The target is a putative thioesterase domain-containing protein from Nevskiaceae. The site spans several strands and neighboring helices and loops, where acidic and basic side chains lie among nonpolar patches. The binder is an antibody Fv.

Target sequence: MTPDAYTDYLHREIPLTAAMGVRVLRRLPGEVEIAAPLAPNLNVHGTAFAGSLATLGLICGWIALDTALRDAGLKAHLVAQKSECAFLAPATQELHASARLPADEWTHFATTLRHKGRARIGVVTEIRAGDTQAVTHTGTYAARL

Starting design: VH: QVQLQESGPGLVKPSETLSLTCTVSGFLVSWGKLHWVRQAPGKGLEWLGVIYLLGQIYYNTPFTSRLTISVDTSKNQFSLKLSSVTAADTAVYYCARDGPTLRVHWGQGTLVTVSS VL: EIVLTQSPDFQSVTPKEKVTITCRASQSVQGSLHWYQQKPDQSPKLLIKHASILASGIPSRFSGSGSGTDFTLTINSLEAEDAATYYCQQDLSDPQTFGQGTKLEIK

This is the structural model for those sequences.
């Protein structure tokens, strides 16, 4: 599924992502980059809304895992269990989120999922606005076959 | 800080195998998305292949039968072998890392000349 | 294979001028088009990622636009240090490909 096709899939299946204007820029096994415009994600102060930032981080990590699971041929129910944000600076420009899976943690997760039918993994997503590092998001996700 | 350095013989005879090593520091090769790119003298850039973050390897179509890309995690090295070389393989060879913060790090490049 | 065709191949320009370089893809690369700068005897340097996102540390006089098959790199007020060869690159589809390059020289 190309980045544009996956964007359409996200907007259909998770309509909030359409309202936020989420776009998939890159989607590869272990590597995902997404963007969202500032305008629909403003807070009362004219910077990025913390709820949008937390959602963007959680979704980016979810897409990274969904992509890696599909590439590995694993059809699993993937859900978030924990969402943690470190808000480092105000975001005043278009939002860019990037998630990369550590290969050893991915391998352990995939092996556990195949053998036990359940597994958990953490994913770190970095969110930037221009040159500003705005958020470090940590998501904990669970999968079951 | 991230650094990449290509090394290998500068001269290779026709029909032999070109071998290059990219030595990296500032990250582990197991955590890198790594490319080989070459540039013939006076010509443009030519992509040769990639190792993706989870270990998948892809080669440019003309090279699928001659090119091998590999990783040595114990030495933190990323390597290229190109077999059955001809004069058309004379080029500067670069290794590069596609990094997470809107950065791509390149080695300095190494010239390989294929000549009798 | 996706062929990227740049225009022009060569341009001689005066400092402070606006410069436009185009890249056309033989089929859609969506937003997966990147721009590199290469100075003589140097390694390439990333300028623009994902068609329009400025790479870390790149001056704001550089910008990129486009999607699908037609892309543009713009230099708003050329500086002498911008004399270089510029390449577009796509990574939507393997094999990844580069354009043939556009050489800019300063008058």
């Amino acid at each position: 599924m190309t980045p544009d096709a996956y964007t359409d899939y996200l907007h259909r299946e998770i309509p909030l992502t359409a309202a936020m204007g989420v776009r998939v820029l890159r989607r590869l096994p272990g590597e995902v980059e997404i963007a969202a415009p500032l305008a629909p994600n403003l807070n009362v102060h004219g910077t990025a809304f913390a709820g949008s930032l937390a959602t963007l981080g959680l979704i980016c990590g979810w897409i990274a895992l969904d992509t890696a699971l599909r590439d590995a041929g694993l059809k699993a129910h993937l859900v978030a269990q924990k969402s943690e944000c470190a808000f480092l600076a105000p975001a005043t420009q278009e939002l860019h989120a990037s998630a990369r899976l550590p290969a050893d943690e991915w391998t352990h997760f995939a092996t556990t999922l195949r053998h036990k039918g359940r597994a958990r993994i953490g994913v770190v997503t970095e969110i930037r606005a221009g040159d500003t590092q705005a958020v470090t998001h940590t998501g904990t996700y669970a999968a079951r076959l | 800080q991230v650094q990449l350095q290509e090394s290998g013989p500068g001269l290779v005879k026709p029909s032999e195998t070109l071998s290059l090593t990219c030595t990296v520091s500032g990250f582990l090769v197991s955590w890198g998305k790594l490319h080989w790119v070459r540039q013939a003298p006076g010509k443009g850039l030519e992509w040769l292949g990639v190792i993706y973050l989870l270990g998948q390897i892809y080669y440019n179509t003309p090279f699928t039968s001659r090119l091998t890309i590999s990783v040595d995690t114990s030495k933190n090295q990323f390597s290229l072998k190109l077999s059955s070389v001809t004069a058309a393989d004379t080029a500067v060879y670069y290794c590069a890392r596609d990094g997470p913060t809107l950065r791509v790090h390149w080695g300095q490049g190494t010239l390989v000349t294929v000549s009798s | 294979e996706i062929v990227l065709t740049q225009s022009p191949d060569f341009q001689s320009v005066t400092p402070k001028e606006k410069v436009t370089i185009t890249c056309r893809a033989s089929q859609s690369v969506q937003g997966s088009l990147h721009w590199y700068q290469q100075k003589p005897d140097q390694s390439p340097k990333l300028l623009i990622k994902h068609a329009s996102i400025l790479a870390s540390g790149i001056p704001s006089r550089f910008s990129g636009s486009g999607s699908g098959t037609d892309f543009t790199l713009t230099i708003n007020s050329l500086e002498a240090e911008d004399a270089a060869t510029y390449y577009c690159q796509q990574d939507l589809s393997d094999p990844q490909t580069f354009g043939q390059g556009t050489k800019l020289e300063i008058k």

Numbering runs sequentially along each chain, not by an antibody scheme. Binder residues are marked VH or VL, and unmarked residues belong to the target. All structures are computed, so every effect on binding is a prediction rather than a measurement.

## Variant 1

VH P100G and VH T101F alter CDR-H3 of the starting design, the first baseline. The proline rests against R100, while the threonine has no consistent target contact. The variant ranks better and becomes the baseline. The glycine only grazes the target, but VH F101 lies against H96, A97, S98, E126 and R128 and makes a backbone hydrogen bond with E33. VH R103 gains a salt bridge to E126, while bridges to E31 and E33 are lost. Aromatic packing across the strands plausibly helps, though neither mutation is tested alone.

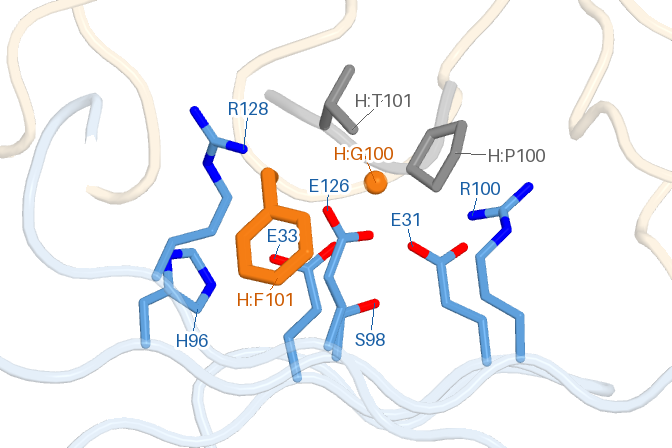
VH P100G and VH T101F near R100, H96 and R128, with old side chains gray, new ones orange and target residues blue. Only one of the repeated predictions is pictured each time, with dashes for its possible hydrogen bonds; the text goes by what most predictions agree on, which may be fewer bonds.

## Variant 2

VH R103L replaces an arginine that pairs with E126 and sits near the like-charged R128. The variant ranks far worse and has no reliably modeled pose. Leucine cannot form the salt bridge, which probably outweighs any relief of repulsion.

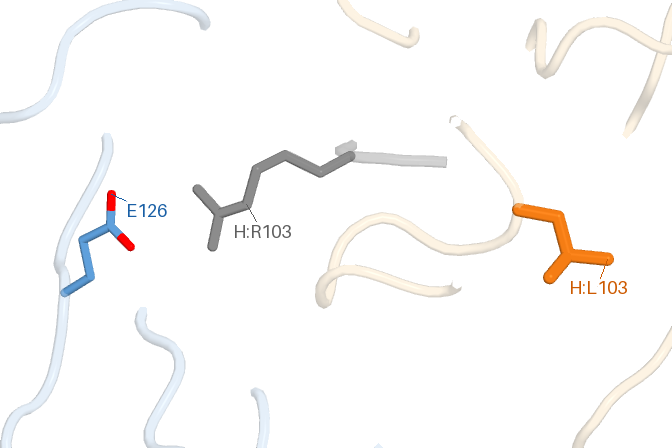
VH R103L near E126, overlaid on the baseline pose.

## Variant 3

In CDR-L1, VL S32Y changes a serine that just brushes L25. This design ranks far worse than the baseline. Its placement is uncertain, so contacts offer no explanation, although the ring may be too bulky here.

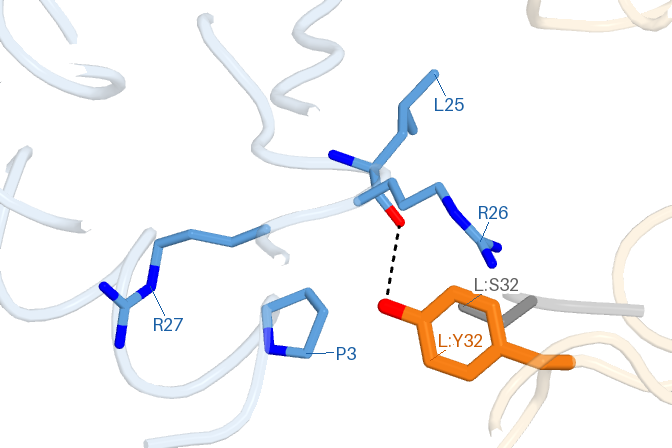
VL S32Y beside P3, L25, R26 and R27.

## Variant 4

VH G32Q changes a CDR-H1 glycine at the edge of R100, and VH F101Q replaces the ring lying across the strands. Together they rank far worse. VH Q32 adds no real contact, while VH Q101 keeps E126 and R128 but loses E33, H96, A97 and S98. The bridge from VH R103 to E126 also disappears, though VH D98 gains one to R100. Reduced strand coverage is a likely contributor.

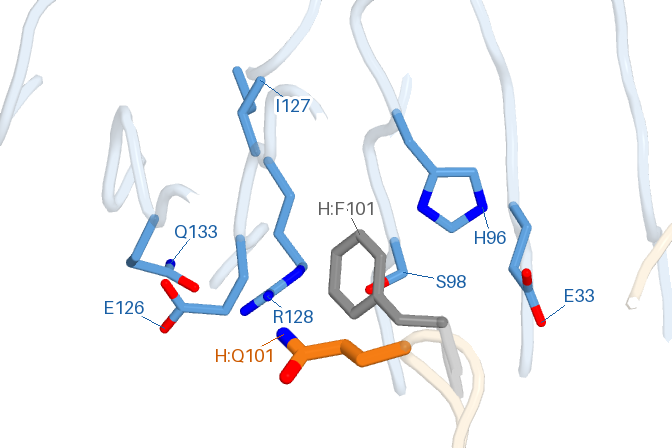
VH F101Q with E33, H96, S98, E126 and R128.

## Variant 5

VH G99V and VH R103S replace a glycine with a backbone hydrogen bond to R100 and the arginine paired with E126. The result ranks worse. Both interactions vanish: the valine hardly reaches R100, and the serine finds no stable partner. Either loss could account for the decline, despite a regained bridge from VL K49 to E33.

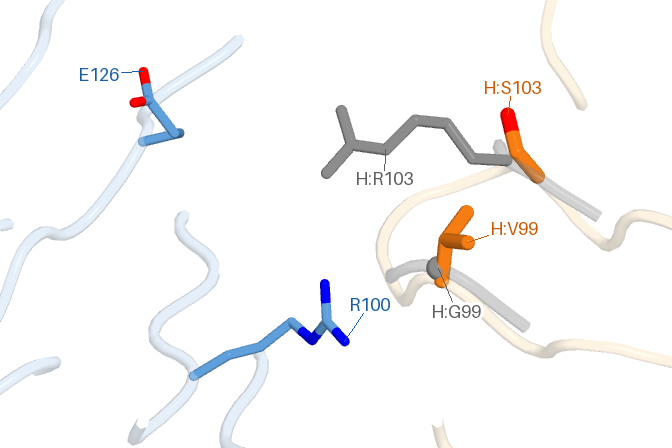
VH G99V and VH R103S with R100 and E126.

## Variant 6

VH F101Y adds a hydroxyl to the ring on the strands, and VL S56R replaces a CDR-L2 serine hydrogen-bonded to D131. The pair ranks far worse. No dependable pose emerges to show whether the hydroxyl, the much longer arginine or both are poorly accommodated.

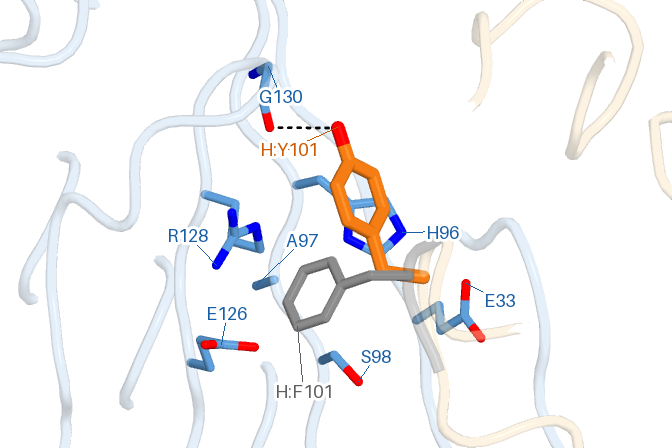
VH F101Y among H96, A97, S98, E126 and R128.

## Variant 7

VH L53D changes a CDR-H2 leucine lying against G30 and R100, while VL Q30N shortens a glutamine that hydrogen-bonds to T2 and the D4 backbone. This combination ranks far worse, with no trustworthy pose. Aspartate may be costly to bury near E31, and asparagine may fall short of the glutamine's partners.

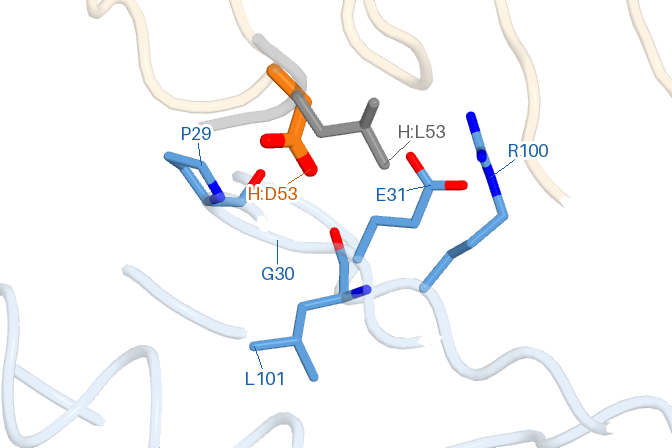
VH L53D near G30, E31 and R100, overlaid on the baseline pose.

## Variant 8

VH Y52W enlarges a CDR-H2 ring that contacts L28 and P29, and VH R103Y replaces the salt-bridge partner of E126. The variant ranks far worse, and its position on the target is unresolved. Losing the positive charge would fit the other substitutions of VH R103, but the tryptophan may also contribute.

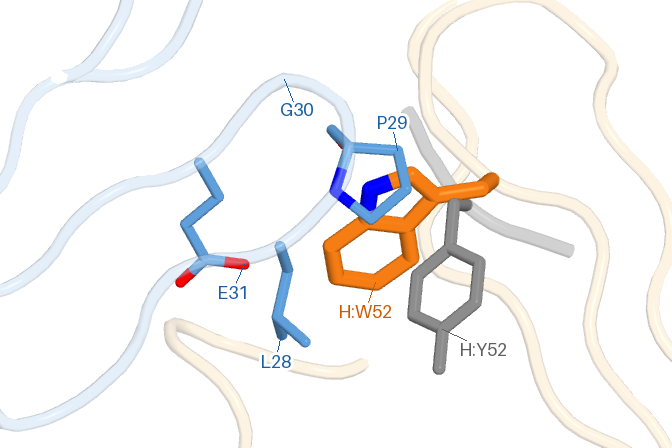
VH Y52W near L28 and P29, overlaid on the baseline pose.

## Variant 9

VH F101D substitutes an acid for the ring on the strands, and VL D91E lengthens a CDR-L3 aspartate paired with R26. These mutations rank far worse and leave the pose in doubt. A carboxylate near E33 and E126 could be repelled, and glutamate could misalign the bridge to R26.

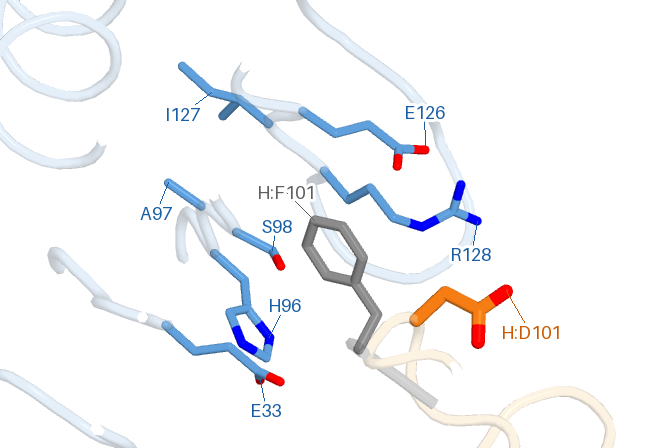
VH F101D near E33, H96 and E126, overlaid on the baseline pose.

## Variant 10

VH G100Y replaces a glycine that lightly touches E31, E33 and R100, while VL S56R again changes the serine bonded to D131. The design ranks far worse, and its contacts cannot be assigned reliably. Both variants with VL S56R fare poorly, but each also introduces a tyrosine, so the cause remains open.

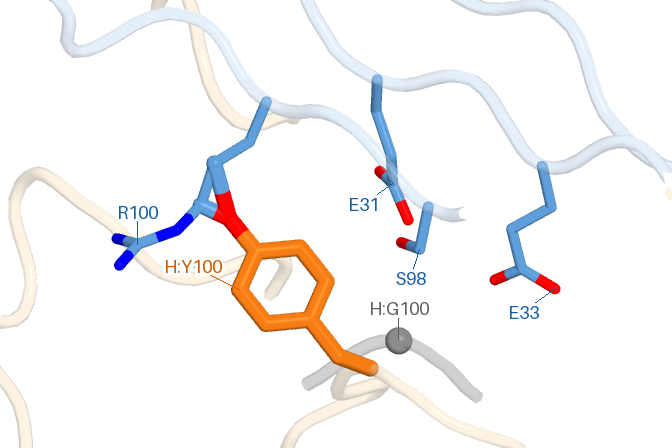
VH G100Y with E31, E33, S98 and R100.

## Variant 11

VH G32D, made on the baseline from variant 1, changes the glycine that grazes R100. It ranks better and is carried forward. The aspartate forms a salt bridge with R100, while VH W31 loses its backbone hydrogen bond to R100 and its contact with P102. The mutation stands alone, and the likely reason is charge pairing, which the glutamine of variant 4 cannot supply.

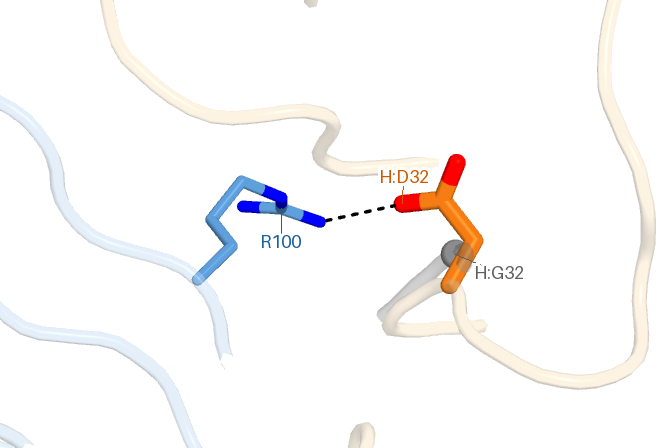
VH G32D beside R100.

## Variant 12

VH G100P restores the starting proline where glycine skims E31, E33 and R100, and VL Q30E adds a charge to the side chain bonded to T2 and the D4 backbone. Ranking better, the pair becomes the baseline. The proline packs against R100, and VH W31 regains its backbone hydrogen bond. VL E30 keeps the glutamine's hydrogen bonds despite the nearby charge of D4. Proline may stiffen the loop, though the two effects are not separated. The result also hints that variant 1 owes more to its phenylalanine than its glycine.

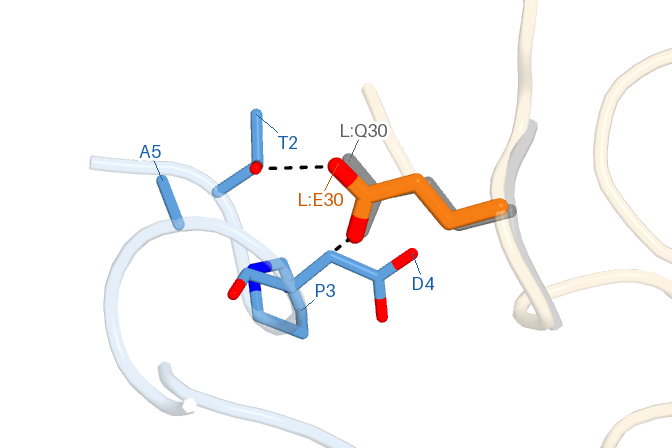
VL Q30E with T2, P3, D4 and A5.

## Variant 13

VH F101N and VL S56N put asparagine in place of the ring on the strands and the serine bonded to D131. The variant ranks worse than the new baseline. VH N101 hydrogen-bonds to E126 and touches R128 but gives up E33, H96, A97 and S98, while VL N56 loses the bond to D131. One new polar contact apparently does not repay these losses.

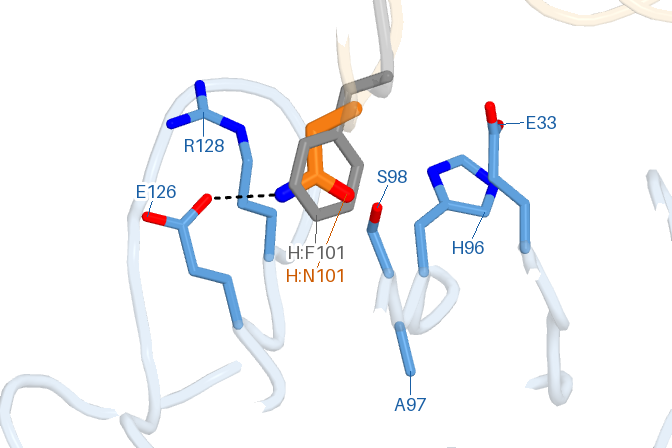
VH F101N with H96, S98, E126 and R128.

## Variant 14

VH W31K and VH K33I both lie in CDR-H1. In this baseline, the tryptophan has a backbone hydrogen bond with R100, and the lysine touches L28 and pairs with E31 close to the like-charged R26. The variant ranks better, and both mutations are kept. VH K31 has little contact with R100, VH I33 packs against E31, and VH Y52 and VH L53 gain contacts along P29 to E31. VH Q56 loses a hydrogen bond to D71. Less repulsion from R26 and closer CDR-H2 packing may explain the gain, which cannot be assigned to either mutation alone.

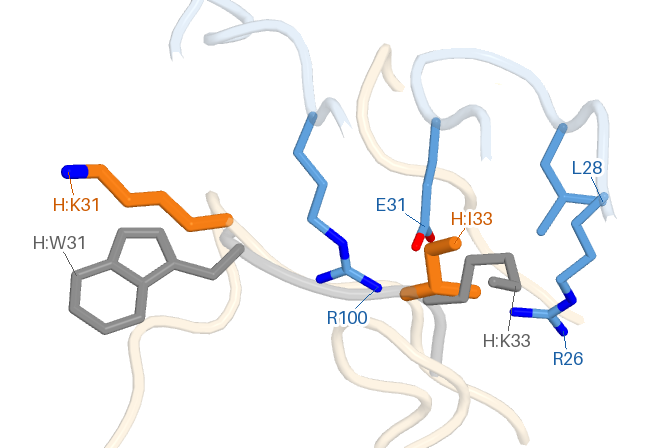
VH W31K and VH K33I with R26, L28, E31 and R100.

## Overall result

Variant 14 is the best design, ranking far better than the start with a confidently predicted interface. It carries VH W31K, VH G32D, VH K33I, VH T101F and VL Q30E.

Final design: VH: QVQLQESGPGLVKPSETLSLTCTVSGFLVSKDILHWVRQAPGKGLEWLGVIYLLGQIYYNTPFTSRLTISVDTSKNQFSLKLSSVTAADTAVYYCARDGPFLRVHWGQGTLVTVSS VL: EIVLTQSPDFQSVTPKEKVTITCRASQSVEGSLHWYQQKPDQSPKLLIKHASILASGIPSRFSGSGSGTDFTLTINSLEAEDAATYYCQQDLSDPQTFGQGTKLEIK

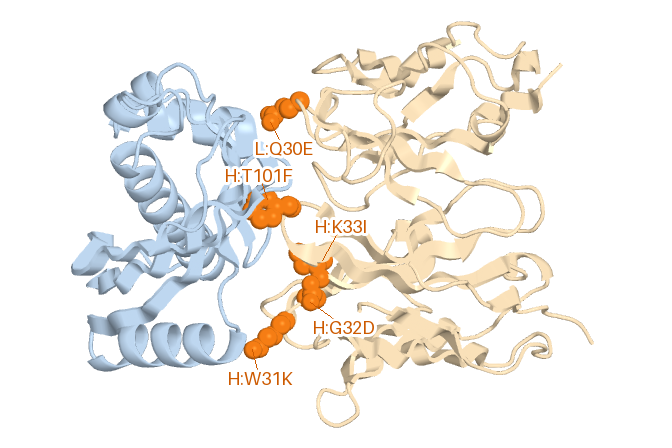
The final complex, with the target pale blue, the binder pale orange and side chains that differ from the start as orange spheres.

The predictions favor a binder that combines nonpolar packing with well-placed charge pairs. Phenylalanine at VH 101 covers the strands from H96 to S98 and across to R128, arginine at VH 103 pairs with E126, and aspartate at VH 32 pairs with R100. VH G99 and VH P100 also hold R100, while VH D98 and VL D91 pair with R26. Aromatic or aliphatic side chains at VH 33 and VH 52 to 54 cover L28 to E31, with VH L54 reaching W106. At the margins, glutamate or glutamine at VL 30 hydrogen-bonds to T2 and D4, and serine at VL 56 to D131.

The clearest changes to avoid are leucine at VH 103 and tyrosine at VL 32, each tested alone. On evidence from paired mutations only, the predictions also disfavor polar replacements for VH F101 (even tyrosine), an acid at VH 53, tyrosine at VH 100, a shorter side chain at VL 30, and larger ones at VH 52, VH 99, VL 56 or VL 91.